The binder covers a mostly helical surface on a DUF3572 domain-containing protein from Hyphomicrobiales, where leucines, alanines and prolines lie among polar and charged side chains. It is an antibody Fv, made of a heavy variable domain (VH) and a light variable domain (VL). All structures and binding effects described here are predicted by computation, and none has been measured in a laboratory.

Target sequence: MTKGPKNPQEVAEFVAIQALSFLASDPERLGLFLTESGIGPQTLRTAAADPKFLAGVLDFIVRDDATVKAFADASQLTPQAVANAREVLEPRWE

Starting design: VH: QVQLVQSGAEVKKPGASVKVSCKASGYIFTLHSIHWVRQAPGQGLEWMGYIITSSGDTKYNEKFRGKATMTSDTSASTAYMELSSLRSDDTAVYYCARLEVLFLAFLYWGQGTTVTVSS VL: DIVMTQSPSTLSASVGDRVTITCKASQDIDSSLAWYQQKPGKAPKLLISDGSTLLSGVPSRFSGSGSGTEFTLTISSLQPDDFATYFCQQSLSLPYTFGQGTKLEIK

The predicted pose of the binder on its target:
């Protein structure tokens, strides 16, 4: 269960960090994400402070229905909560 | 706080098998893989493989394929490693460890389980 | 497999000395390298990740440097508590591999 979050941004960032941990639980899947994102493993910790990067993590998760379901199950979240977190972090782009 | 607590020391004869447990607490077990690392007496560390706790999928260092079998029980937040057909050169301390994604390194380790194989 | 080679295998030094341990990778691992300290009967303790990032709670006398194929761990002023064995580990590719270890002995 999520801890008592203070605001929607903090909840969304927490969800995205959990998603990153989920990807890293399978180092091969983490490798695919990092390659697609153009980010080396050495910059991961710095990148994780950036809401745009965190949104990209959730984008990677939600592209595949099986992956969204697996992550939601593993984290005890609903797919809706994952989608909501993605929406909160999604930057306003024109 | 994250903890990994392993089962106690084992003394076995050649040809036997042993199953080491690693009970996790302080985090959501299914969000992190569990890795196993061995250290023979007076020797360095050898990475043995991991189990993806959410799916049960495993990846083995080829050196230990057929020797080690990694499993987990998500309801007990516990990972297991079974060593089969034990030989004297399987004598070692076996650690479980959790990969920390933000460091890509093992921040949390179990206390180690000593397995001694003697005739 | 990426082979990690440490030198020296054993290092004797006095309290207050500056000591340096070297780790060489058989191929370019960028900065995907960690350093661990291990005391007898204990699990390894992570000191440094990403070649140079010092973990919280690790004394500032420890530092790491290097990239590519050569890395160093430096202890700027050796303390009695630093008597231990040190391991490097690459995390770029599976199988993850460790250096053979450097035993730091206090004279």
């Amino acid at each position: 269960m999520t801890k008592g979050p203070k605001n929607p941004q903090e909840v969304a960032e927490f969800v995205a960090i959990q998603a990153l941990s989920f990807l890293a639980s399978d180092p091969e899947r983490l490798g695919l994400f990092l390659t697609e994102s153009g980010i080396g493993p050495q910059t991961l910790r710095t990148a994780a402070a950036d809401p745009k990067f965190l949104a990209g993590v959730l984008d990677f998760i939600v592209r595949d229905d099986a992956t969204v379901k697996a992550f939601a199950d593993a984290s005890q979240l609903t797919p809706q909560a994952v989608a909501n977190a993605r929406e909160v972090l999604e930057p306003r782009w024109e | 706080q994250v903890q990994l607590v392993q089962s106690g020391a084992e003394v076995k004869k050649p040809g036997a098998s042993v199953k080491v447990s690693c009970k996790a607490s302080g985090y959501i077990f299914t969000l992190h893989s569990i890795h196993w690392v061995r250290q023979a007496p007076g020797q360095g560390l050898e990475w043995m493989g991991y189990i993806i706790t959410s799916s049960g999928d495993t990846k083995y260092n080829e050196k230990f394929r057929g020797k080690a079998t990694m499993t987990s029980d998500t309801s007990a937040s516990t990972a297991y490693m079974e060593l089969s057909s034990l030989r004297s050169d399987d004598t070692a301390v076996y650690y479980c460890a959790r990969l920390e994604v933000l460091f890509l390194a093992f921040l949390y380790w179990g206390q180690g389980t000593t397995v001694t194989v003697s005739s | 497999d990426i082979v990690m080679t440490q030198s020296p295998s054993t290092l004797s030094a006095s309290v207050g000395d500056r000591v340096t341990i070297t780790c060489k990778a058989s191929q370019d691992i960028d900065s995907s390298l960690a350093w661990y300290q291990q005391k007898p009967g204990k699990a390894p303790k992570l000191l440094i990740s990403d070649g140079s990032t010092l973990l919280s709670g690790v004394p500032s006398r420890f530092s790491g440097s290097g990239s590519g194929t050569e890395f160093t761990l430096t202890i700027s002023s050796l303390q009695p508590d630093d008597f231990a064995t040190y391991f490097c580990q690459q995390s770029l590719s599976l199988p993850y591999t460790f250096g053979q270890g450097t035993k730091l002995e206090i004279k």

Residues are numbered sequentially along each chain, not by an antibody numbering scheme. Each trial makes substitutions in the template, the best design so far, which at first is the starting design.

What happens when VH K59Q in CDR-H2, VH L102F in CDR-H3 and VL S31N in CDR-L1 are made together?

Prediction: The variant is predicted to bind worse, and the template stays. VH L102 only grazes target L20, R45 and A48, whereas the larger phenylalanine rests against them, reaches target I17 and hydrogen-bonds to R45 through its backbone. However, neighboring VH F103 loses its own packing on R45. VH Q59 stays at the fringe of target E28, and VL N31 gives up a faint contact with target Q42. The new ring may compete with VH F103, but no single substitution can be blamed.

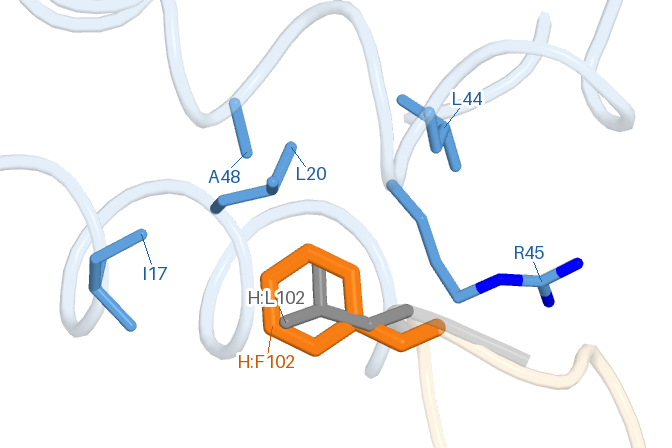
VH L102F is shown with target I17, L20, L44, R45 and A48, with the old side chain in gray, the new one in orange and the target residues in blue. These views use one predicted model apiece and draw its polar contacts as dashes; the text follows the consensus of the predictions, so the two can differ.

How does VH L31V, in CDR-H1, compare with the template?

Prediction: Predicted binding is about the same, so valine is not adopted in this trial. Leucine lies against target Q18, F71, A74 and S75. The shorter valine keeps Q18 and S75 and trades the others for S21. Elsewhere, VH I28 gains target S75 and Q76 and VH I52 gains target S25, while VH L104 loses target L44. These shifts may roughly cancel.

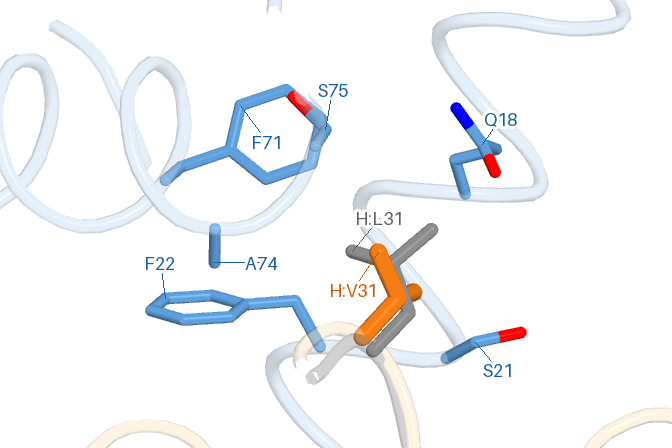
VH L31V is shown with target Q18, S21, F22, F71, A74 and S75.

What is the effect of VH V101G, in CDR-H3?

Prediction: It is predicted to destabilize the complex and is discarded. Valine covers a helical patch formed by target L20, S21 and A24, while glycine merely brushes target A24, L30 and L44. VH L104 also loses its packing on L44. VH Y50 gains a hydrogen bond to target D26, and VH L102 gains packing on target L20 and a backbone hydrogen bond to target R45, but these apparently cannot replace the nonpolar surface that valine buries.

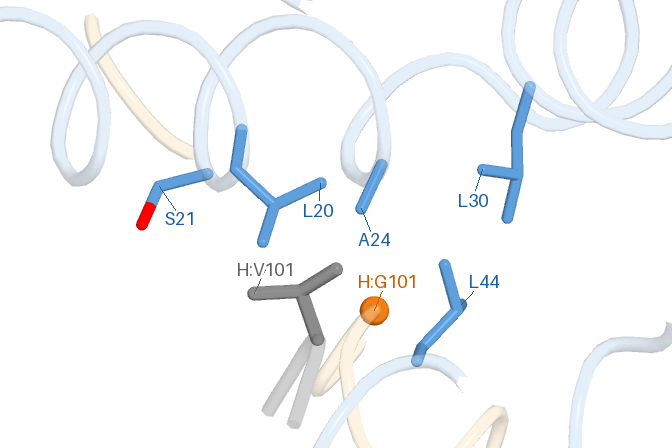
VH V101G is shown with target L20, S21, A24, L30 and L44.

How does the design fare with VL S31T, in CDR-L1?

Prediction: There is no clear predicted gain or loss, and serine stays. Both small hydroxyl side chains only skim target Q42, which may explain the tolerance. New packing of VH I52 on target S25 and of VL D50 on Q42 brings no evident benefit.

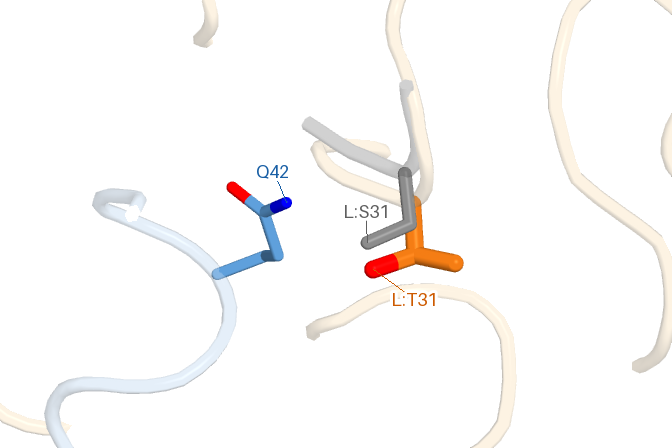
VL S31T is shown with target Q42.

What follows from VH S33T, in CDR-H1?

Prediction: The result is a large predicted loss, so the template stands. Serine sits against target S25, but the threonine variant cannot be placed reliably on the target, leaving its contacts unknown. One possibility is that the site is too tight for an added methyl group.

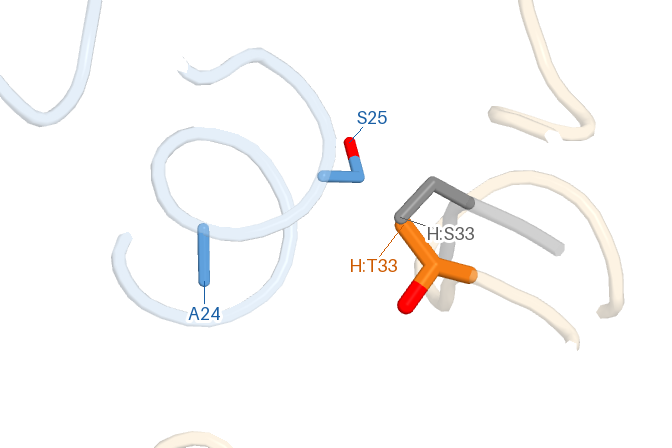
VH S33T is shown with target A24 and S25.

What do VH H32D in CDR-H1 and VH I52M and S54N in CDR-H2 do together?

Prediction: They are predicted to destabilize the complex, and none is kept. Aspartate, like histidine, makes only glancing contact with target S21 and S25, and methionine replaces isoleucine against target D26. Asparagine packs against target A74, which serine only skims, and VL D50 gains target Q42. These contacts do not explain the loss.

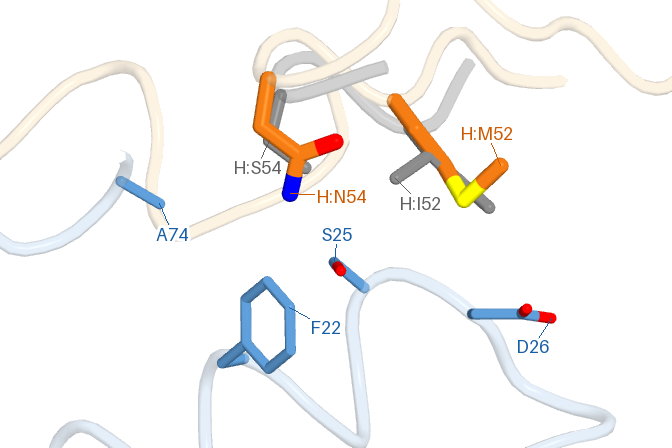
VH I52M and S54N are shown with target F22, S25, D26 and A74.

How does VH K59R, in CDR-H2, affect the complex?

Prediction: The arginine variant is predicted to bind worse, so lysine remains. Lysine just reaches target E28, whereas arginine has no consistent target contact. Both are positively charged, so the shape and placement of the charged group may matter near this glutamate.

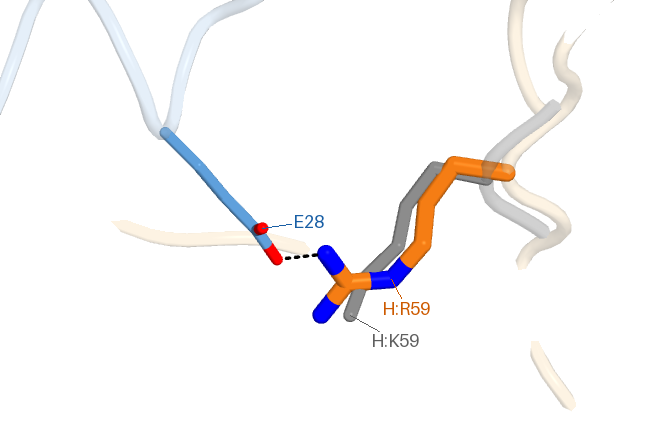
VH K59R is shown with target E28.

What comes of VH L104W, in CDR-H3?

Prediction: It is predicted to destabilize the complex severely and is dropped. Leucine nestles against the nonpolar target residues P41 and L44. No dependable binding arrangement emerges with tryptophan, whose broad, rigid rings may not fit that space.

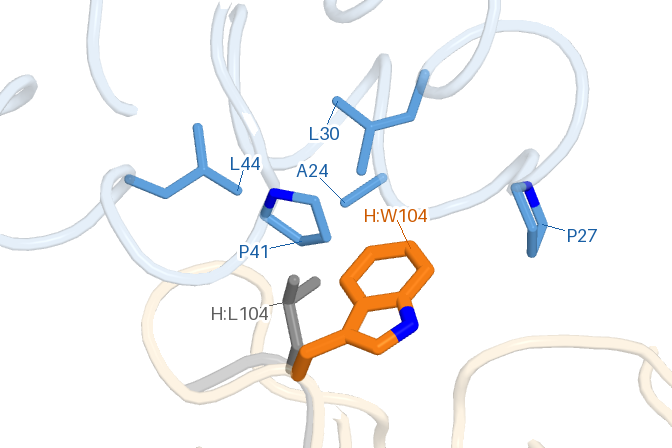
VH L104W is shown with target A24, P27, L30, P41 and L44.

What is the result of combining VH L31F and S33E in CDR-H1 with VH V101H in CDR-H3?

Prediction: This variant is predicted to bind far worse, and the template is unchanged. In the template, VH L31 meets target Q18, F71, A74 and S75, VH S33 meets target S25, and VH V101 meets target L20, S21 and A24. The variant's placement is too uncertain to assign contacts. Every replacement is larger and one adds a charge, so crowding or a buried charge is plausible, but their effects cannot be separated.

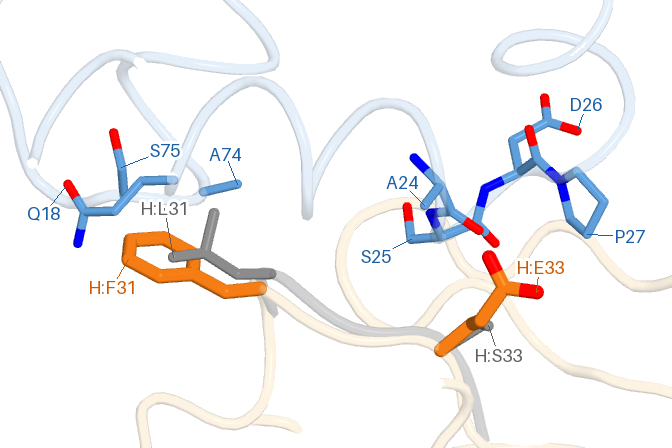
VH L31F and S33E, overlaid on the template's pose, are shown with target Q18, A24, S25, D26, P27, A74 and S75.

What is the effect of VL S91Y, in CDR-L3?

Prediction: It is predicted to stabilize the complex, and the variant becomes the template. Neither serine nor tyrosine touches the target consistently, although VL D50 gains packing on target Q42. That contact also appears in trials with no predicted gain, so it is not a sufficient explanation. Tyrosine might act indirectly by supporting nearby loops.

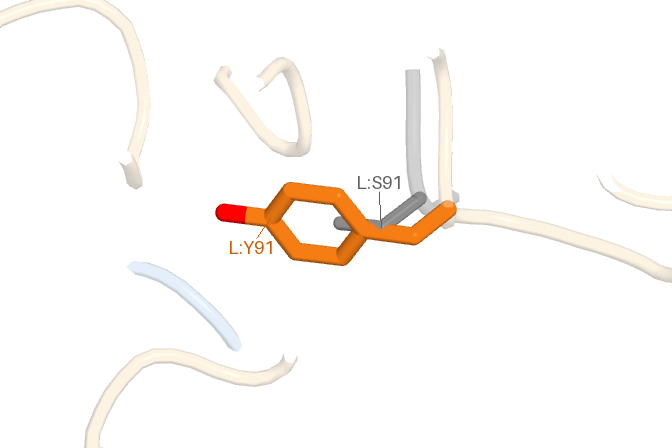
VL S91Y is shown with no target residue close enough to be drawn.

What happens with VH S33G in CDR-H1, VL D30L in CDR-L1 and VL Y96W in CDR-L3?

Prediction: Together they give a predicted gain, and all three enter the template. Before the change, VH S33 packs against target S25 and hydrogen-bonds to its backbone, while glycine retains only a light touch. VL D30, hydrogen-bonded to target Q42 in the starting design, has no lasting contact by this stage, and leucine now leans on Q42. VL W96 settles against target P27, which tyrosine hardly reaches, and a broad aromatic face generally suits a proline ring.

VH Y50 also gains packing and a hydrogen bond with target D26, and VL L94 meets target E28. Glycine may let this stretch of the target sit closer, though the credit belongs to the set.

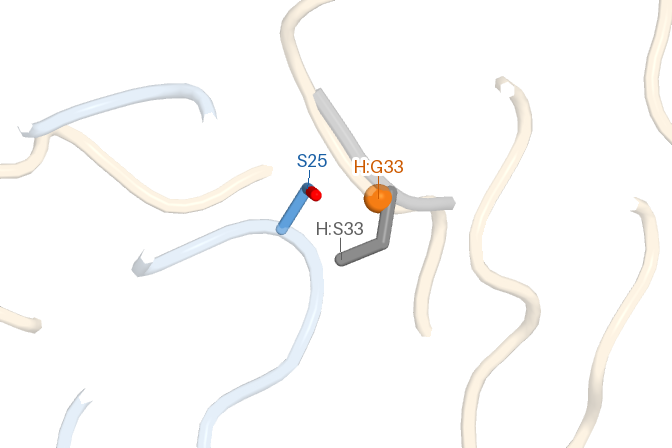
VH S33G is shown with target S25.

How does the design fare when VH L31V in CDR-H1 comes with VL S32V in CDR-L1 and VL S93E in CDR-L3?

Prediction: It is predicted to bind better, and all three substitutions carry forward. VH V31 keeps target Q18 and S75, gives up F22, F71 and A74, and adds S21. VL S32 only grazes target P41 and Q42, whereas valine sets a nonpolar side chain against P41. VL position 93 has no regular target contact before or after. VH L31V alone is neutral in the earlier template, so the VL substitutions may be responsible, but this trial does not isolate them.

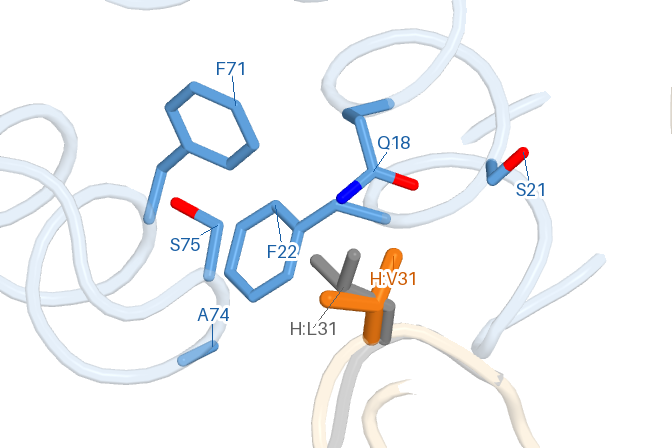
VH L31V is shown beside target Q18, S21, F22, F71, A74 and S75.

What does VL L30F, in CDR-L1, do?

Prediction: Predicted binding is essentially unchanged, and leucine stays. In this template leucine only brushes target Q42, as does phenylalanine, suggesting that the ring finds little more to cover. VL V32 gains packing on Q42 without shifting the outcome.

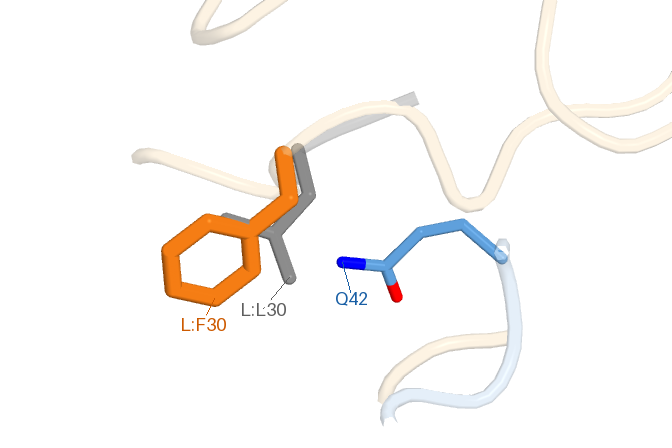
VL L30F is shown with target Q42.

What follows from VH I52H in CDR-H2, VH F103A in CDR-H3 and VL D50Q in CDR-L2?

Prediction: A large predicted loss follows, and the set is rejected. The original side chains lie against target D26, R45 and Q42, respectively, and the variant yields no trustworthy model of the complex. Losing the aromatic ring beside R45 could be costly, as could replacing isoleucine with a more polar ring, but the cause is unresolved.

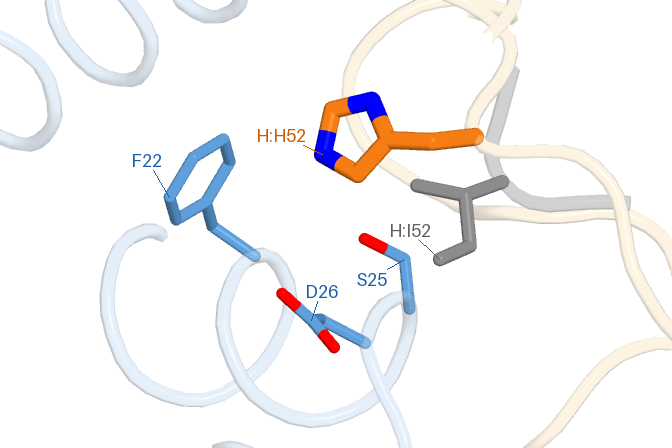
VH I52H is shown with target F22, S25 and D26.

How does VL L30T, in CDR-L1, compare with the template?

Prediction: The two are predicted to bind about equally, so the template is retained. Threonine, like leucine and phenylalanine, makes only marginal contact with target Q42, which suggests a tolerant position at the rim.

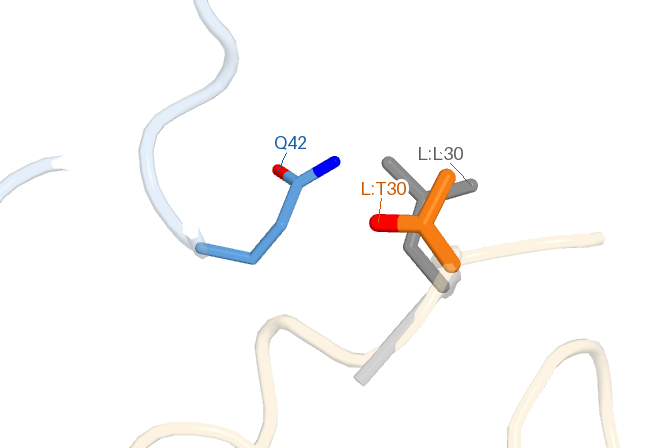
VL L30T is shown with target Q42.

The best design overall carries VH L31V and S33G with VL D30L, S32V, S91Y, S93E and Y96W. It is predicted to bind far better than the starting design, and its interface is modelled with confidence.

Final design: VH: QVQLVQSGAEVKKPGASVKVSCKASGYIFTVHGIHWVRQAPGQGLEWMGYIITSSGDTKYNEKFRGKATMTSDTSASTAYMELSSLRSDDTAVYYCARLEVLFLAFLYWGQGTTVTVSS VL: DIVMTQSPSTLSASVGDRVTITCKASQDILSVLAWYQQKPGKAPKLLISDGSTLLSGVPSRFSGSGSGTEFTLTISSLQPDDFATYFCQQYLELPWTFGQGTKLEIK

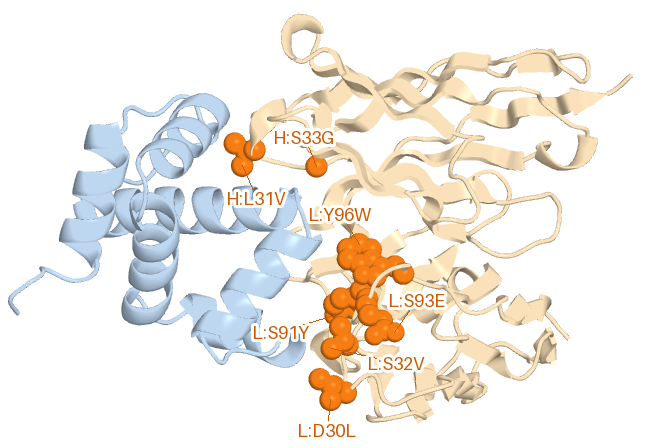
The whole final complex is shown with the target in pale blue, the binder in pale orange and the side chains that differ from the start as orange spheres.

Against this target, the predictions favor moderately sized nonpolar side chains on the helices: VH V101 on target L20, S21 and A24, VH L104 on target L30, P41 and L44, and VL V32 on P41. Leucine or valine serves at VH position 31, beside target Q18 and S75. In the favored design, aromatic VH F103 covers target R45, while VH Y50 and VL W96 meet target P27. VH I28, VH I52, VL D50 and VL L94 add packing on target Q76, D26, Q42 and E28, respectively.

The modelled polar links call for a hydroxyl on VH Y50 near target D26, a hydrogen bond from VH T30 to the backbone of target A74, and lysine at VH position 59 for a salt bridge with target E28. Tyrosine is favored at VL position 91 despite having no direct contact, and VL position 30 accepts leucine, phenylalanine or threonine.

The predictions also favor keeping VH position 33 very small, as serine or glycine. They argue against threonine there, glycine at VH 101, tryptophan at VH 104 and arginine at VH 59. Changes at VH I52, VH L102, VH F103 and VL D50 deserve caution, though their predicted losses come only from combined substitutions.